Two phenylalanines sit next to each other at the start of a helix on this target, and a binder that covers them has to bury two large aromatic rings at once. The target is a DUF721 domain-containing protein from Fervidobacterium thailandense, and the binder is a three-helix miniprotein of 66 residues. Everything said here about structure and interface quality was computed, and no experiment stands behind any of it.

The target sequence is: MLTLKNILEQLSRTNPFFGKLYALSLLKEHELQILGEHIAKHCTFTDFVDGRLVIVCDDYIWANEIRMLRRKLKRKIHEVCKLDVSEILIKVQQR

The starting binder, the first reference, is: NEARELRRELERAAEPGRSDAELYRAVDRIVRRYARRTDDPRLRRELYSLAMRLREQLAIEEARNQ

Predicted structure:
Amino acid sequence: MLTLKNILEQLSRTNPFFGKLYALSLLKEHELQILGEHIAKHCTFTDFVDGRLVIVCDDYIWANEIRMLRRKLKRKIHEVCKLDVSEILIKVQQR
Amino acid sequence: NEARELRRELERAAEPGRSDAELYRAVDRIVRRYARRTDDPRLRRELYSLAMRLREQLAIEEARNQ
């Protein structure tokens, strides 16, 4: 019986704080699968609050890719992580 | 037994009435303590990964509260 993931899942059933931690754990674990190889080099999941997923991209081109894929990403996240994303918030962070 | 103890400590840390920032700090302390104590290298890696995520989330909360 491992794992920290199982502990977080158990706690998430009765505590919203651990629900957020568990959800973020699932999202980060499957980030490459959800975003795909090319997008994941430029975008990352950073926060998940009240159904709002925050994605930070390294330029506006990749932010536009995320905007065009919102519906597909929400569907993929539901399929892979069993999470319901109501909104995707996109931030661009230049270097 | 180690996992059971960790779960109990985490559960106790999440007392009602604590703010998210307080919860992140309390859980971070527990997670780091168990990471230092455990002989299980997989659990240690998982705990340090969670600690890094907790610190990222705490930084977000602290920026929001300015």
């Amino acid at each position: 019986m491992l794992t920290l993931k199982n502990i977080l899942e158990q706690l998430s059933r009765t505590n919203p704080f651990f629900g957020k931690l568990y959800a973020l754990s699932l999202l980060k674990e499957h980030e490459l699968q959800i975003l795909g190889e090319h997008i994941a080099k430029h975008c990352t999941f950073t926060d998940f609050v009240d159904g709002r997923l925050v994605i930070v991209c390294d330029d506006y081109i990749w932010a536009n890719e995320i905007r065009m894929l919102r519906r597909k990403l929400k569907r993929k996240i539901h399929e892979v992580c069993k999470l319901d994303v109501s909104e995707i918030l996109i931030k661009v962070q230049q270097r | 037994n180690e996992a059971r103890e960790l779960r109990r400590e985490l559960e106790r840390a999440a007392e009602p009435g604590r703010s998210d920032a307080e919860l992140y700090r309390a859980v971070d302390r527990i997670v780091r303590r168990y990471a230092r104590r455990t002989d299980d290298p997989r659990l240690r890696r998982e705990l340090y990964s969670l600690a890094m995520r907790l610190r990222e989330q705490l930084a977000i909360e602290e920026a929001r509260n300015q």

The paired rings are the target's F17 and F18. Before them comes a target helix that shows L4, I7, L8 and L11, and after them the chain continues through K20, L21, L24, S25 and K28. A strand adds T46 and D47 at the far edge. The site is therefore mostly greasy, with lysines and an aspartate around it.

In the starting model, binder helix 1 laid L6, R7, L10 and E11 along I7 and L11, with L10 also reaching F18. A14, in the loop after that helix, sat against F18. Helix 2 covered the phenylalanines with L23, Y24 and V27, and Y24 also hydrogen-bonded to K20. Helix 3 ran the length of the site: E46, L47 and L50 at L4, R53 at S25, L54 at L21, Q57 at L24 and the backbone of T46, and R64 in a salt bridge with D47.

The first mutant carried R7H and D20E. R7, on helix 1, lay against I7 and L11 of the target, while D20, at the start of helix 2, only grazed F17. The modelled interaction stayed about the same, so the reference was kept. H7 still rested on I7 and L11, and E20 made a faint contact with K20 instead. Histidine probably has enough carbon surface to stand in for arginine against these two apolar residues.

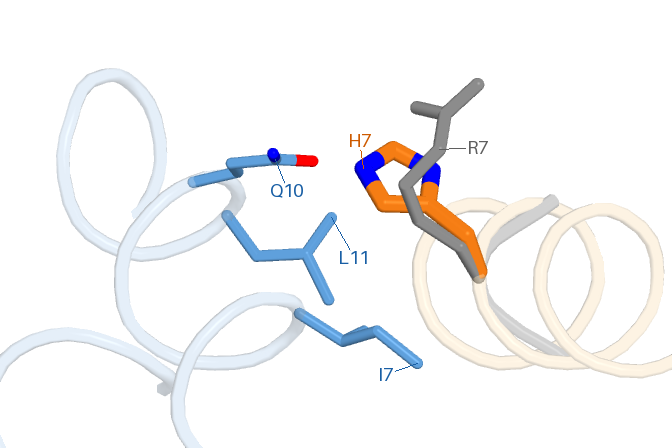
Close-up of R7H beside the target's I7, Q10 and L11, with the old side chain in gray, the new one in orange and the target's residues in blue. Each close-up shows one of several predicted models, with close polar atoms joined by dashes; the description keeps to bonds found in a majority of the models.

Next, L47M and R53S were made together on helix 3. L47 sat on the target's L4, and R53 lay along S25. The modelled interaction got weaker, and neither edit was carried forward. M47 kept only a marginal contact with L4, and S53 just brushed K28, even though D20 gained a salt bridge with K20 and L43 moved onto L4. Serine is small and offers little surface, which may be part of the loss, but the pair can't be separated here.

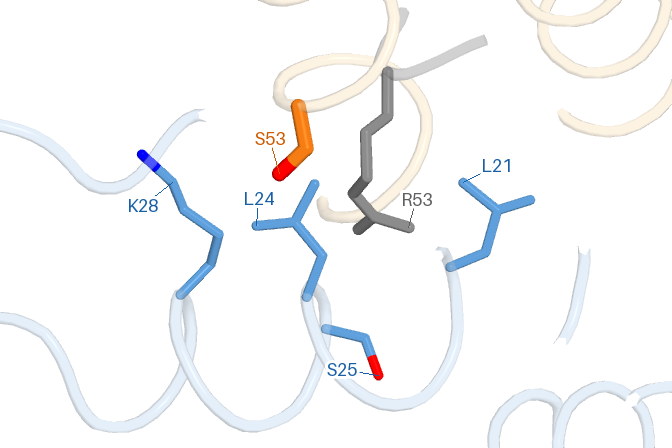
Close-up of R53S beside the target's L21, L24, S25 and K28.

The third mutant combined R42Y and E46S, both near the start of helix 3. R42 had a slight contact with T3, while E46 touched L4 and hydrogen-bonded to its backbone. The modelled interaction was essentially unchanged, and the reference stood. Y42 found no lasting partner on the target, and S46 kept its contact with L4 but not the hydrogen bond. That bond was apparently not worth much in the model, at least alongside R42Y.

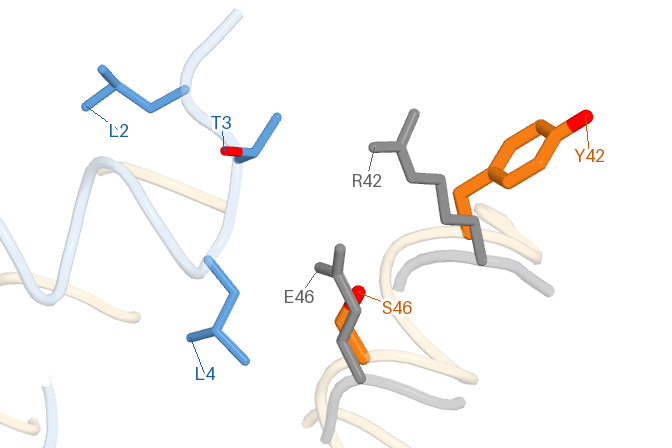
Close-up of E46S and R42Y beside the target's L2, T3 and L4.

E46D and L47K then changed two neighbours that both met L4, E46 with its backbone hydrogen bond and L47 through plain apolar contact. The modelled interaction got much weaker, and the reference was retained. The model no longer placed the binder reliably, so there are no new contacts to read. A likely contributor is the lysine, which puts a positive charge where a leucine had met a leucine, though the shorter acid at 46 changed at the same time.

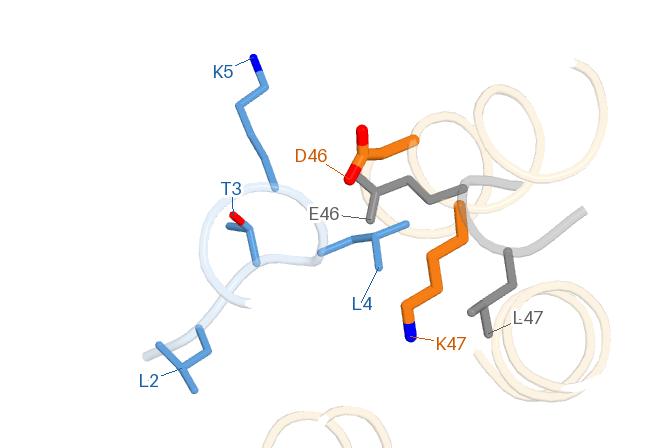
Close-up of E46D and L47K beside the target's L2, T3, L4 and K5.

In the next mutant, E11L changed a helix 1 residue that lay against L11 of the target, and E61D shortened a helix 3 acid that had a light contact with K20. The modelled interaction weakened, and both edits were dropped. L11 of the binder still covered L11 of the target, while D61 lost its touch on K20. The contacts don't really explain the drop: a leucine facing a leucine looks favorable on paper, and the lost contact was a minor one.

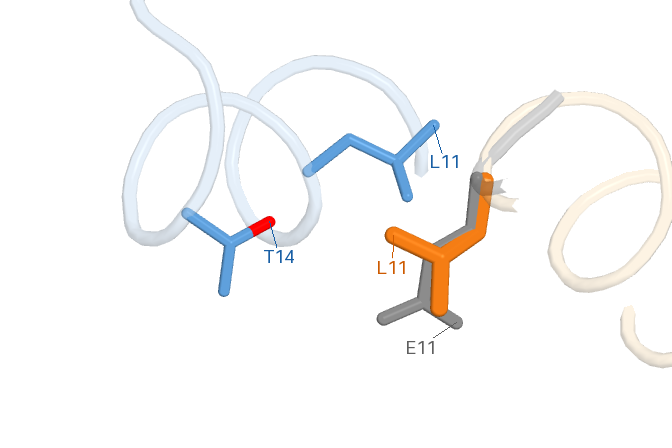
Close-up of E11L beside the target's L11 and T14.

E11I and E46F came together in the sixth mutant, replacing two glutamates on different helices. E11 lay on the target's L11, and E46 held L4 by contact and by a hydrogen bond to its backbone. The modelled interaction became far weaker, and the reference did not change. Neither new side chain had a dependable position in the model. Two acids had given way to apolar residues, one of them a large ring, and that loss of polarity may have hurt, but the result doesn't show which edit mattered more.

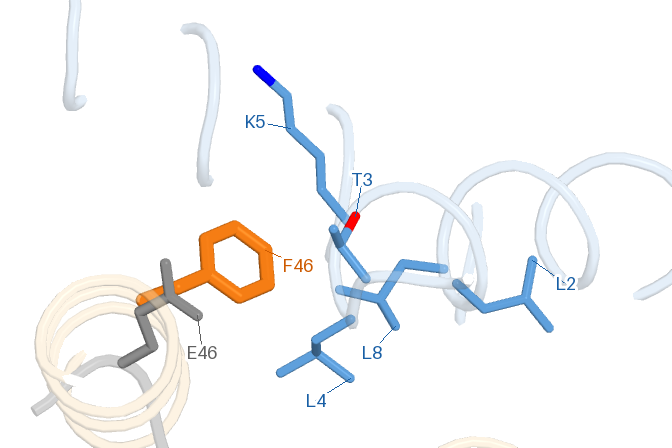
Close-up of E46F beside the target's L2, T3, L4, K5 and L8.

R7Q and Y24K followed. R7 covered I7 and L11, and Y24, on helix 2, lay on F17 and hydrogen-bonded to K20. The modelled interaction held level, and the reference carried on unaltered. Q7 kept both of its predecessor's neighbours, and K24 stayed on F17 without the bond to K20. Around them, D20 formed a salt bridge with K20 and Q57 shifted from L24 to D47, while L54 let go of L21. A mix of gains and losses like this is consistent with no net change.

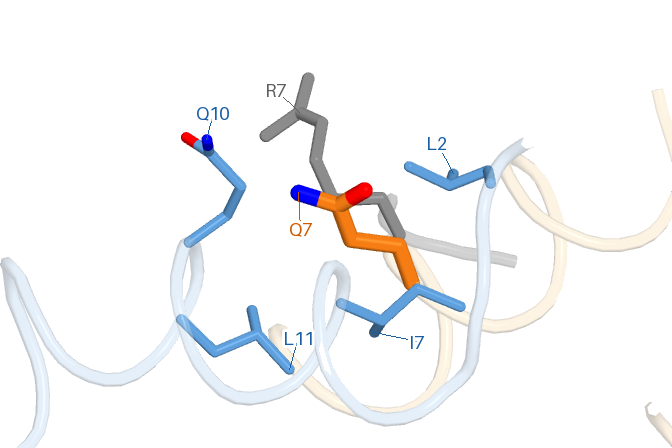
Close-up of R7Q beside the target's L2, I7, Q10 and L11.

The eighth mutant held L47M and L50F, two apolar swaps on helix 3 at residues that both rested on L4. The modelled interaction got weaker, and neither swap was kept. M47 remained on L4, and F50 spread over L4, L8 and L21, with Y24 also reaching L21. E46, however, lost its hold on L4. The larger ring gained neighbours, but it probably needed room that displaced others, so wider contact did not mean a better predicted interface.

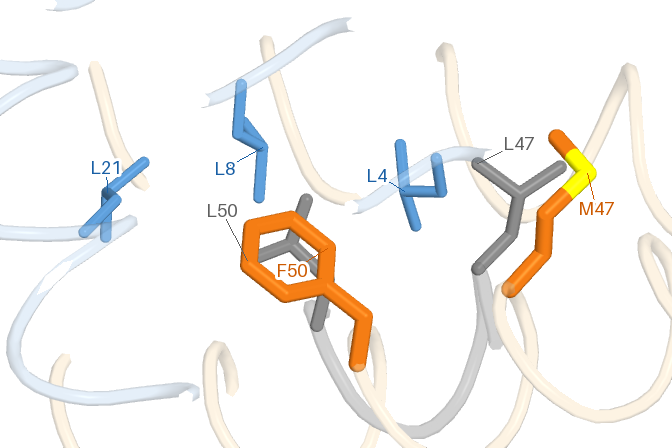
Close-up of L50F and L47M beside the target's L4, L8 and L21.

L6A and L54A each cut a leucine back to a methyl group. L6, on helix 1, lay on I7, and L54, on helix 3, lay on L21. The modelled interaction got far weaker, and the reference remained in place. The predicted complex lost its definite arrangement altogether. Alanine fills much less space than leucine, so two apolar contacts on opposite sides of the site were probably hollowed out together.

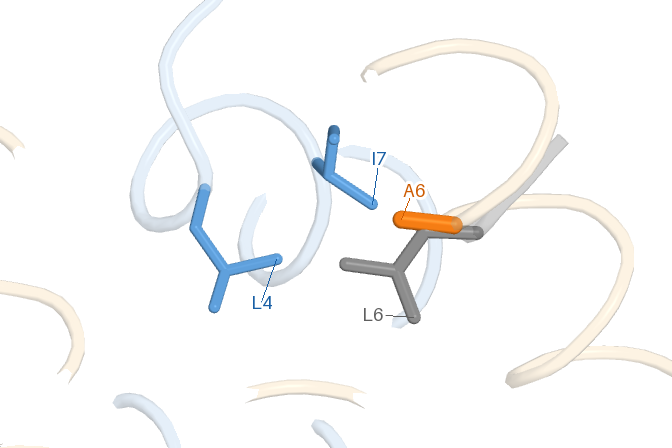
Close-up of L6A beside the target's L4 and I7.

Then came D20I and R53K. D20 had only a slight contact with F17, and R53 lay against S25. The modelled interaction did not move appreciably, and both edits were left behind. I20 settled on F17, as an apolar side chain beside an aromatic ring might, while K53 made only light contact with S25 and K28. Lysine keeps the length and charge of arginine, which may be why this swap was tolerated.

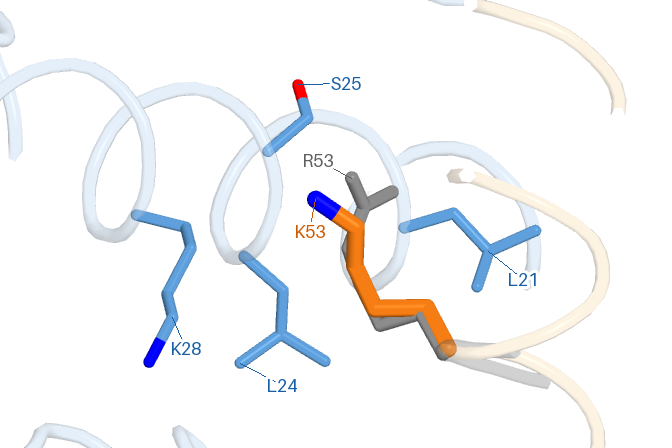
Close-up of R53K beside the target's L21, L24, S25 and K28.

R7W and L47M made up the next mutant. R7 lay on I7 and L11, and L47 lay on L4. The modelled interaction grew much weaker, and the reference stayed put. No trustworthy position emerged for either new residue. Tryptophan is the bulkiest side chain tried at position 7 and may simply have been too large for the space, though L47M was present as well and had also been part of weaker pairs before.

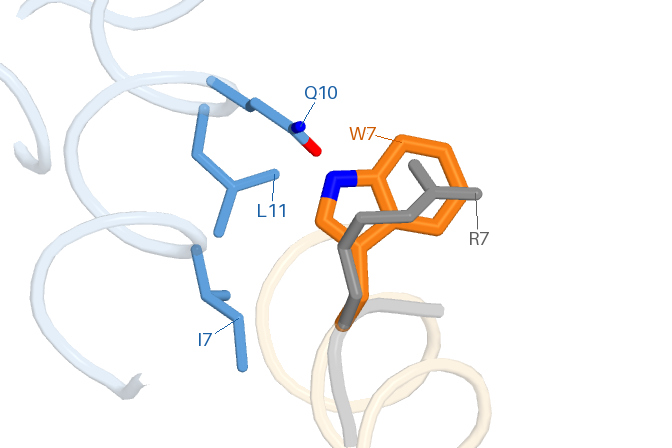
Close-up of R7W beside the target's I7, Q10 and L11.

With E46R and L54M, a charge was reversed at the residue that touched L4 and bonded to its backbone, and the leucine over L21 became a methionine. The modelled interaction fell off sharply, and the edits were discarded. R46 kept only a trace of contact with L4, M54 still covered L21, D20 paired with K20, and V27 came away from F18. Because M54 held its place, the exchange of a negative for a positive charge at 46 is the more suspect change, but that is an inference from a paired result.

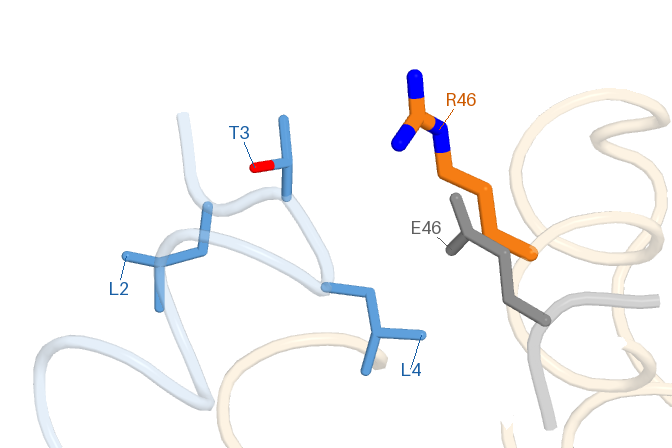
Close-up of E46R beside the target's L2, T3 and L4.

A14F and L50Y brought in two aromatic rings. A14, in the first loop, sat against F18, and L50 rested on L4. The modelled interaction became much weaker, and the reference was unchanged. F14 moved to N15 and F17 and gave up F18, Y50 touched L4 and L8, and Y24 reached L21 as L54 left it. Both new side chains are far larger than the ones they replaced, and their bulk probably disturbed a closely fitted region.

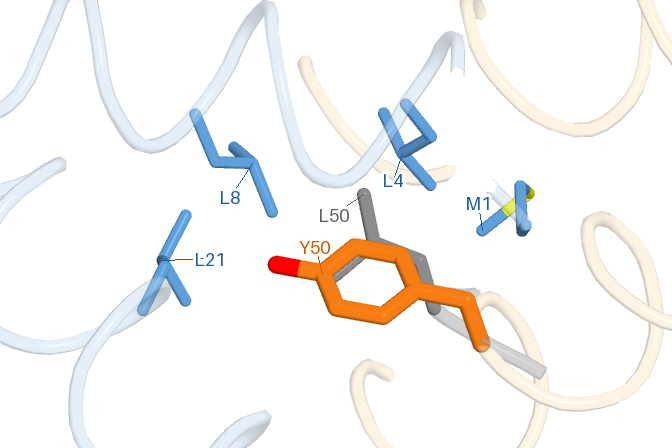
Close-up of L50Y beside the target's M1, L4, L8 and L21.

R7M was then paired with R42I. R7 covered I7 and L11, and R42 had its slight contact with T3. The modelled interaction came out about even, so the reference persisted. M7 lay on I7, Q10 and L11, I42 had no steady partner, and E46 lost its hydrogen bond to the backbone of L4. The uncharged, flexible methionine seems to suit the apolar patch about as well as the carbon part of arginine did.

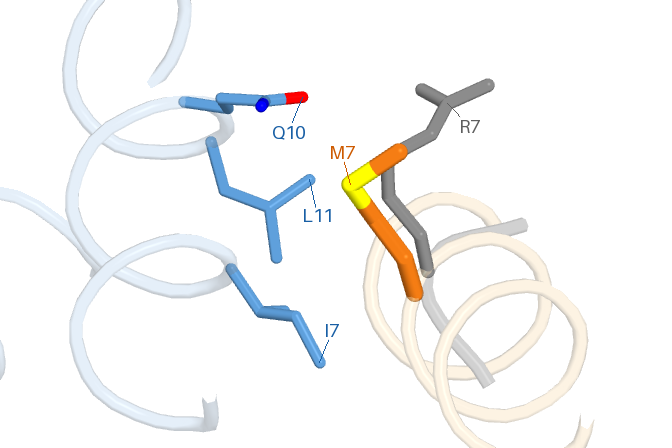
Close-up of R7M beside the target's I7, Q10 and L11.

E46N and N65Q followed, both on helix 3. E46 had its contact and backbone hydrogen bond at L4, while N65, near the end of the chain, had no steady contact with the target. The modelled interaction was much the same, and neither edit was adopted. N46 turned to M1 instead of L4, and Q65 remained without a partner. As with serine, a small polar residue at 46 seems to be acceptable even when the bond to L4 is gone.

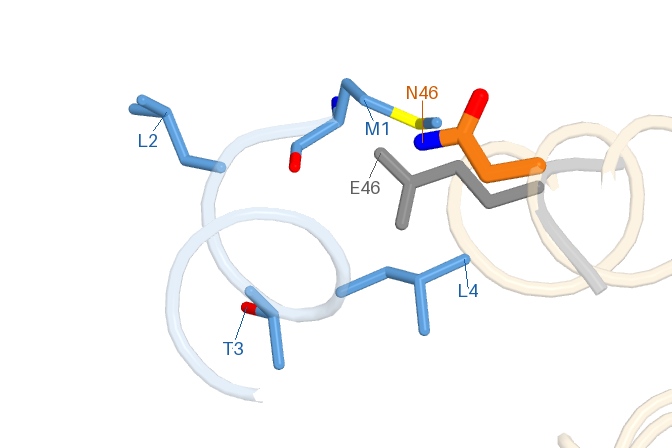
Close-up of E46N beside the target's M1, L2, T3 and L4.

A3P and L43F were the next pair. A3, near the start of helix 1, came close to I7 without much contact, and L43, on helix 3, was similarly marginal at L4. The modelled interaction got stronger, and the mutant with both edits became the new reference. P3 now lay on L2 and F43 on L4. Both residues are larger than those they replaced and both are apolar, so they probably covered more of the greasy end of the target helix. Their separate shares are unknown.

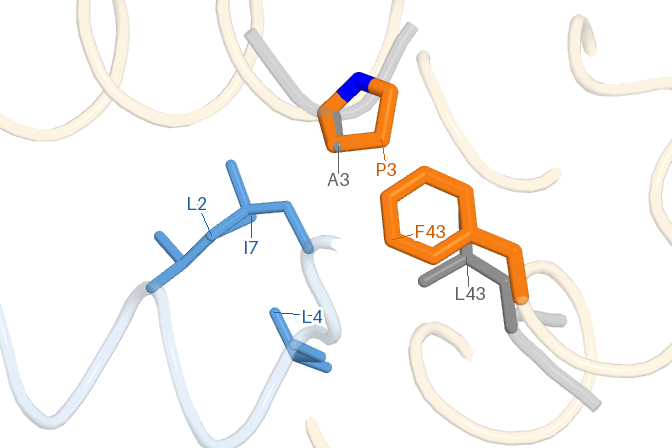
Close-up of A3P and L43F beside the target's L2, L4 and I7.

On that reference, R7L and R53I were made together. R7 now touched I7, Q10 and L11 and hydrogen-bonded to Q10, while R53 lightly met S25 and K28. The modelled interaction got much stronger, and both edits joined A3P and L43F in a new reference. L7 kept I7 and L11 and gave up Q10, while I53 lay firmly against L24, S25 and K28. Trading two charged side chains for apolar ones probably suited the leucines and isoleucine here, although the gain belongs to the pair.

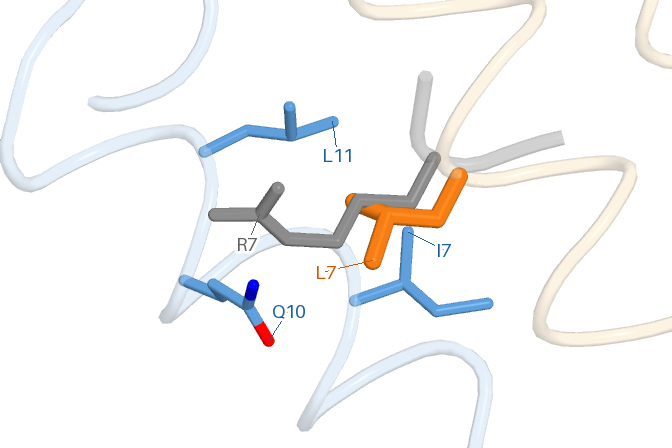
Close-up of R7L beside the target's I7, Q10 and L11.

The last mutant, made on this improved reference, carried E11Q and D20R. E11 lay on the target's L11, and D20 had only a slight contact with F17. The modelled interaction was no different to speak of, and the reference was kept. Q11 stayed on L11, and R20 had the same faint contact with F17. Glutamine is close to glutamate in size and still polar, which fits the lack of change.

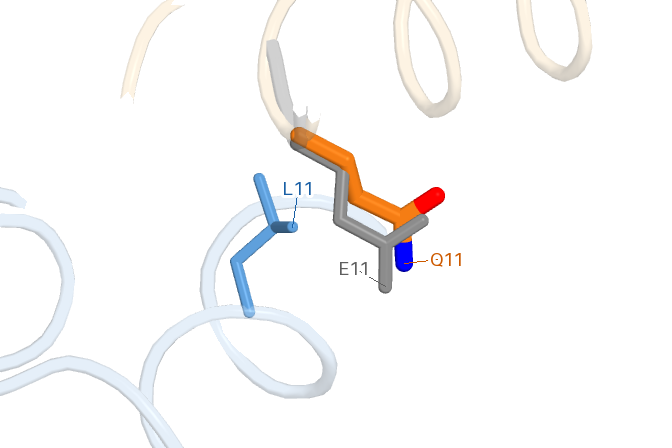
Close-up of E11Q beside the target's L11.

The best design overall was therefore the one carrying A3P, L43F, R7L and R53I, with a modelled interaction much stronger than that of the starting binder. Its sequence is: NEPRELLRELERAAEPGRSDAELYRAVDRIVRRYARRTDDPRFRRELYSLAMILREQLAIEEARNQ

In its model, P3 lay on L2, L7 on I7 and L11, F43 on L4, and I53 on L24, S25 and K28. L50 reached L8 as well as L4, I60 met D47, and Q57 hydrogen-bonded to K20 and to the backbone of T46. The salt bridge from R64 to D47 remained.

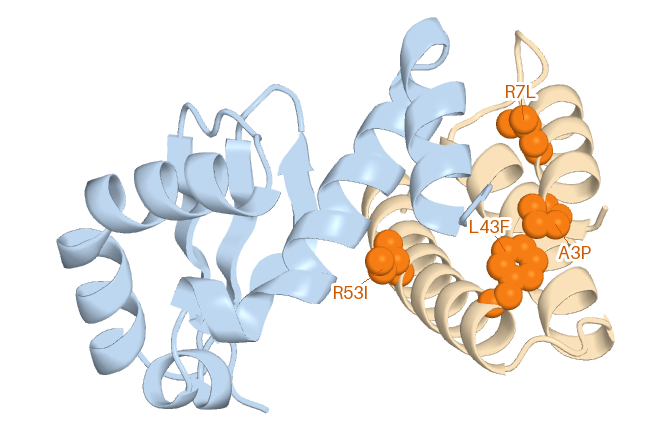
The whole final complex, with the target in pale blue, the binder in pale orange and the side chains that differ from the start shown as orange spheres.

Taken together, the predictions favored a binder that meets this target with a continuous apolar face of moderate-sized side chains. On helix 1, L6, position 7 and L10 cover I7, L11 and F18. Position 7 accepted histidine, glutamine and methionine without clear change; leucine arrived with the largest gain and tryptophan with a collapse, each in company with another edit. On helix 2, L23, Y24 and V27 cover the phenylalanine pair, and position 20 tolerated acidic, basic and apolar residues alike.

Helix 3 carries the most. Leucine is the safest choice at 47, since every mutant that changed it was predicted to be weaker, always with a second edit present. Leucine also looks best at 50, where both aromatic replacements came with losses, and at 54, where alanine and methionine each appeared in much weaker pairs. Position 43 seems to have room for phenylalanine. Position 53 appears to want apolar bulk such as isoleucine; lysine was neutral there, and serine came with a loss.

The polar positions call for restraint. At 46, glutamate, serine and asparagine were all compatible with a steady prediction, while aspartate, phenylalanine and arginine appeared only in badly weakened pairs. At 11, glutamate or glutamine is favored over leucine or isoleucine, for reasons the contacts leave unclear. At the far edge, Q57 and R64 are worth keeping for T46 and D47, though neither was tested by mutation. The main things to avoid are large rings in places already filled, leucines cut down to alanine, and a charge set against L4.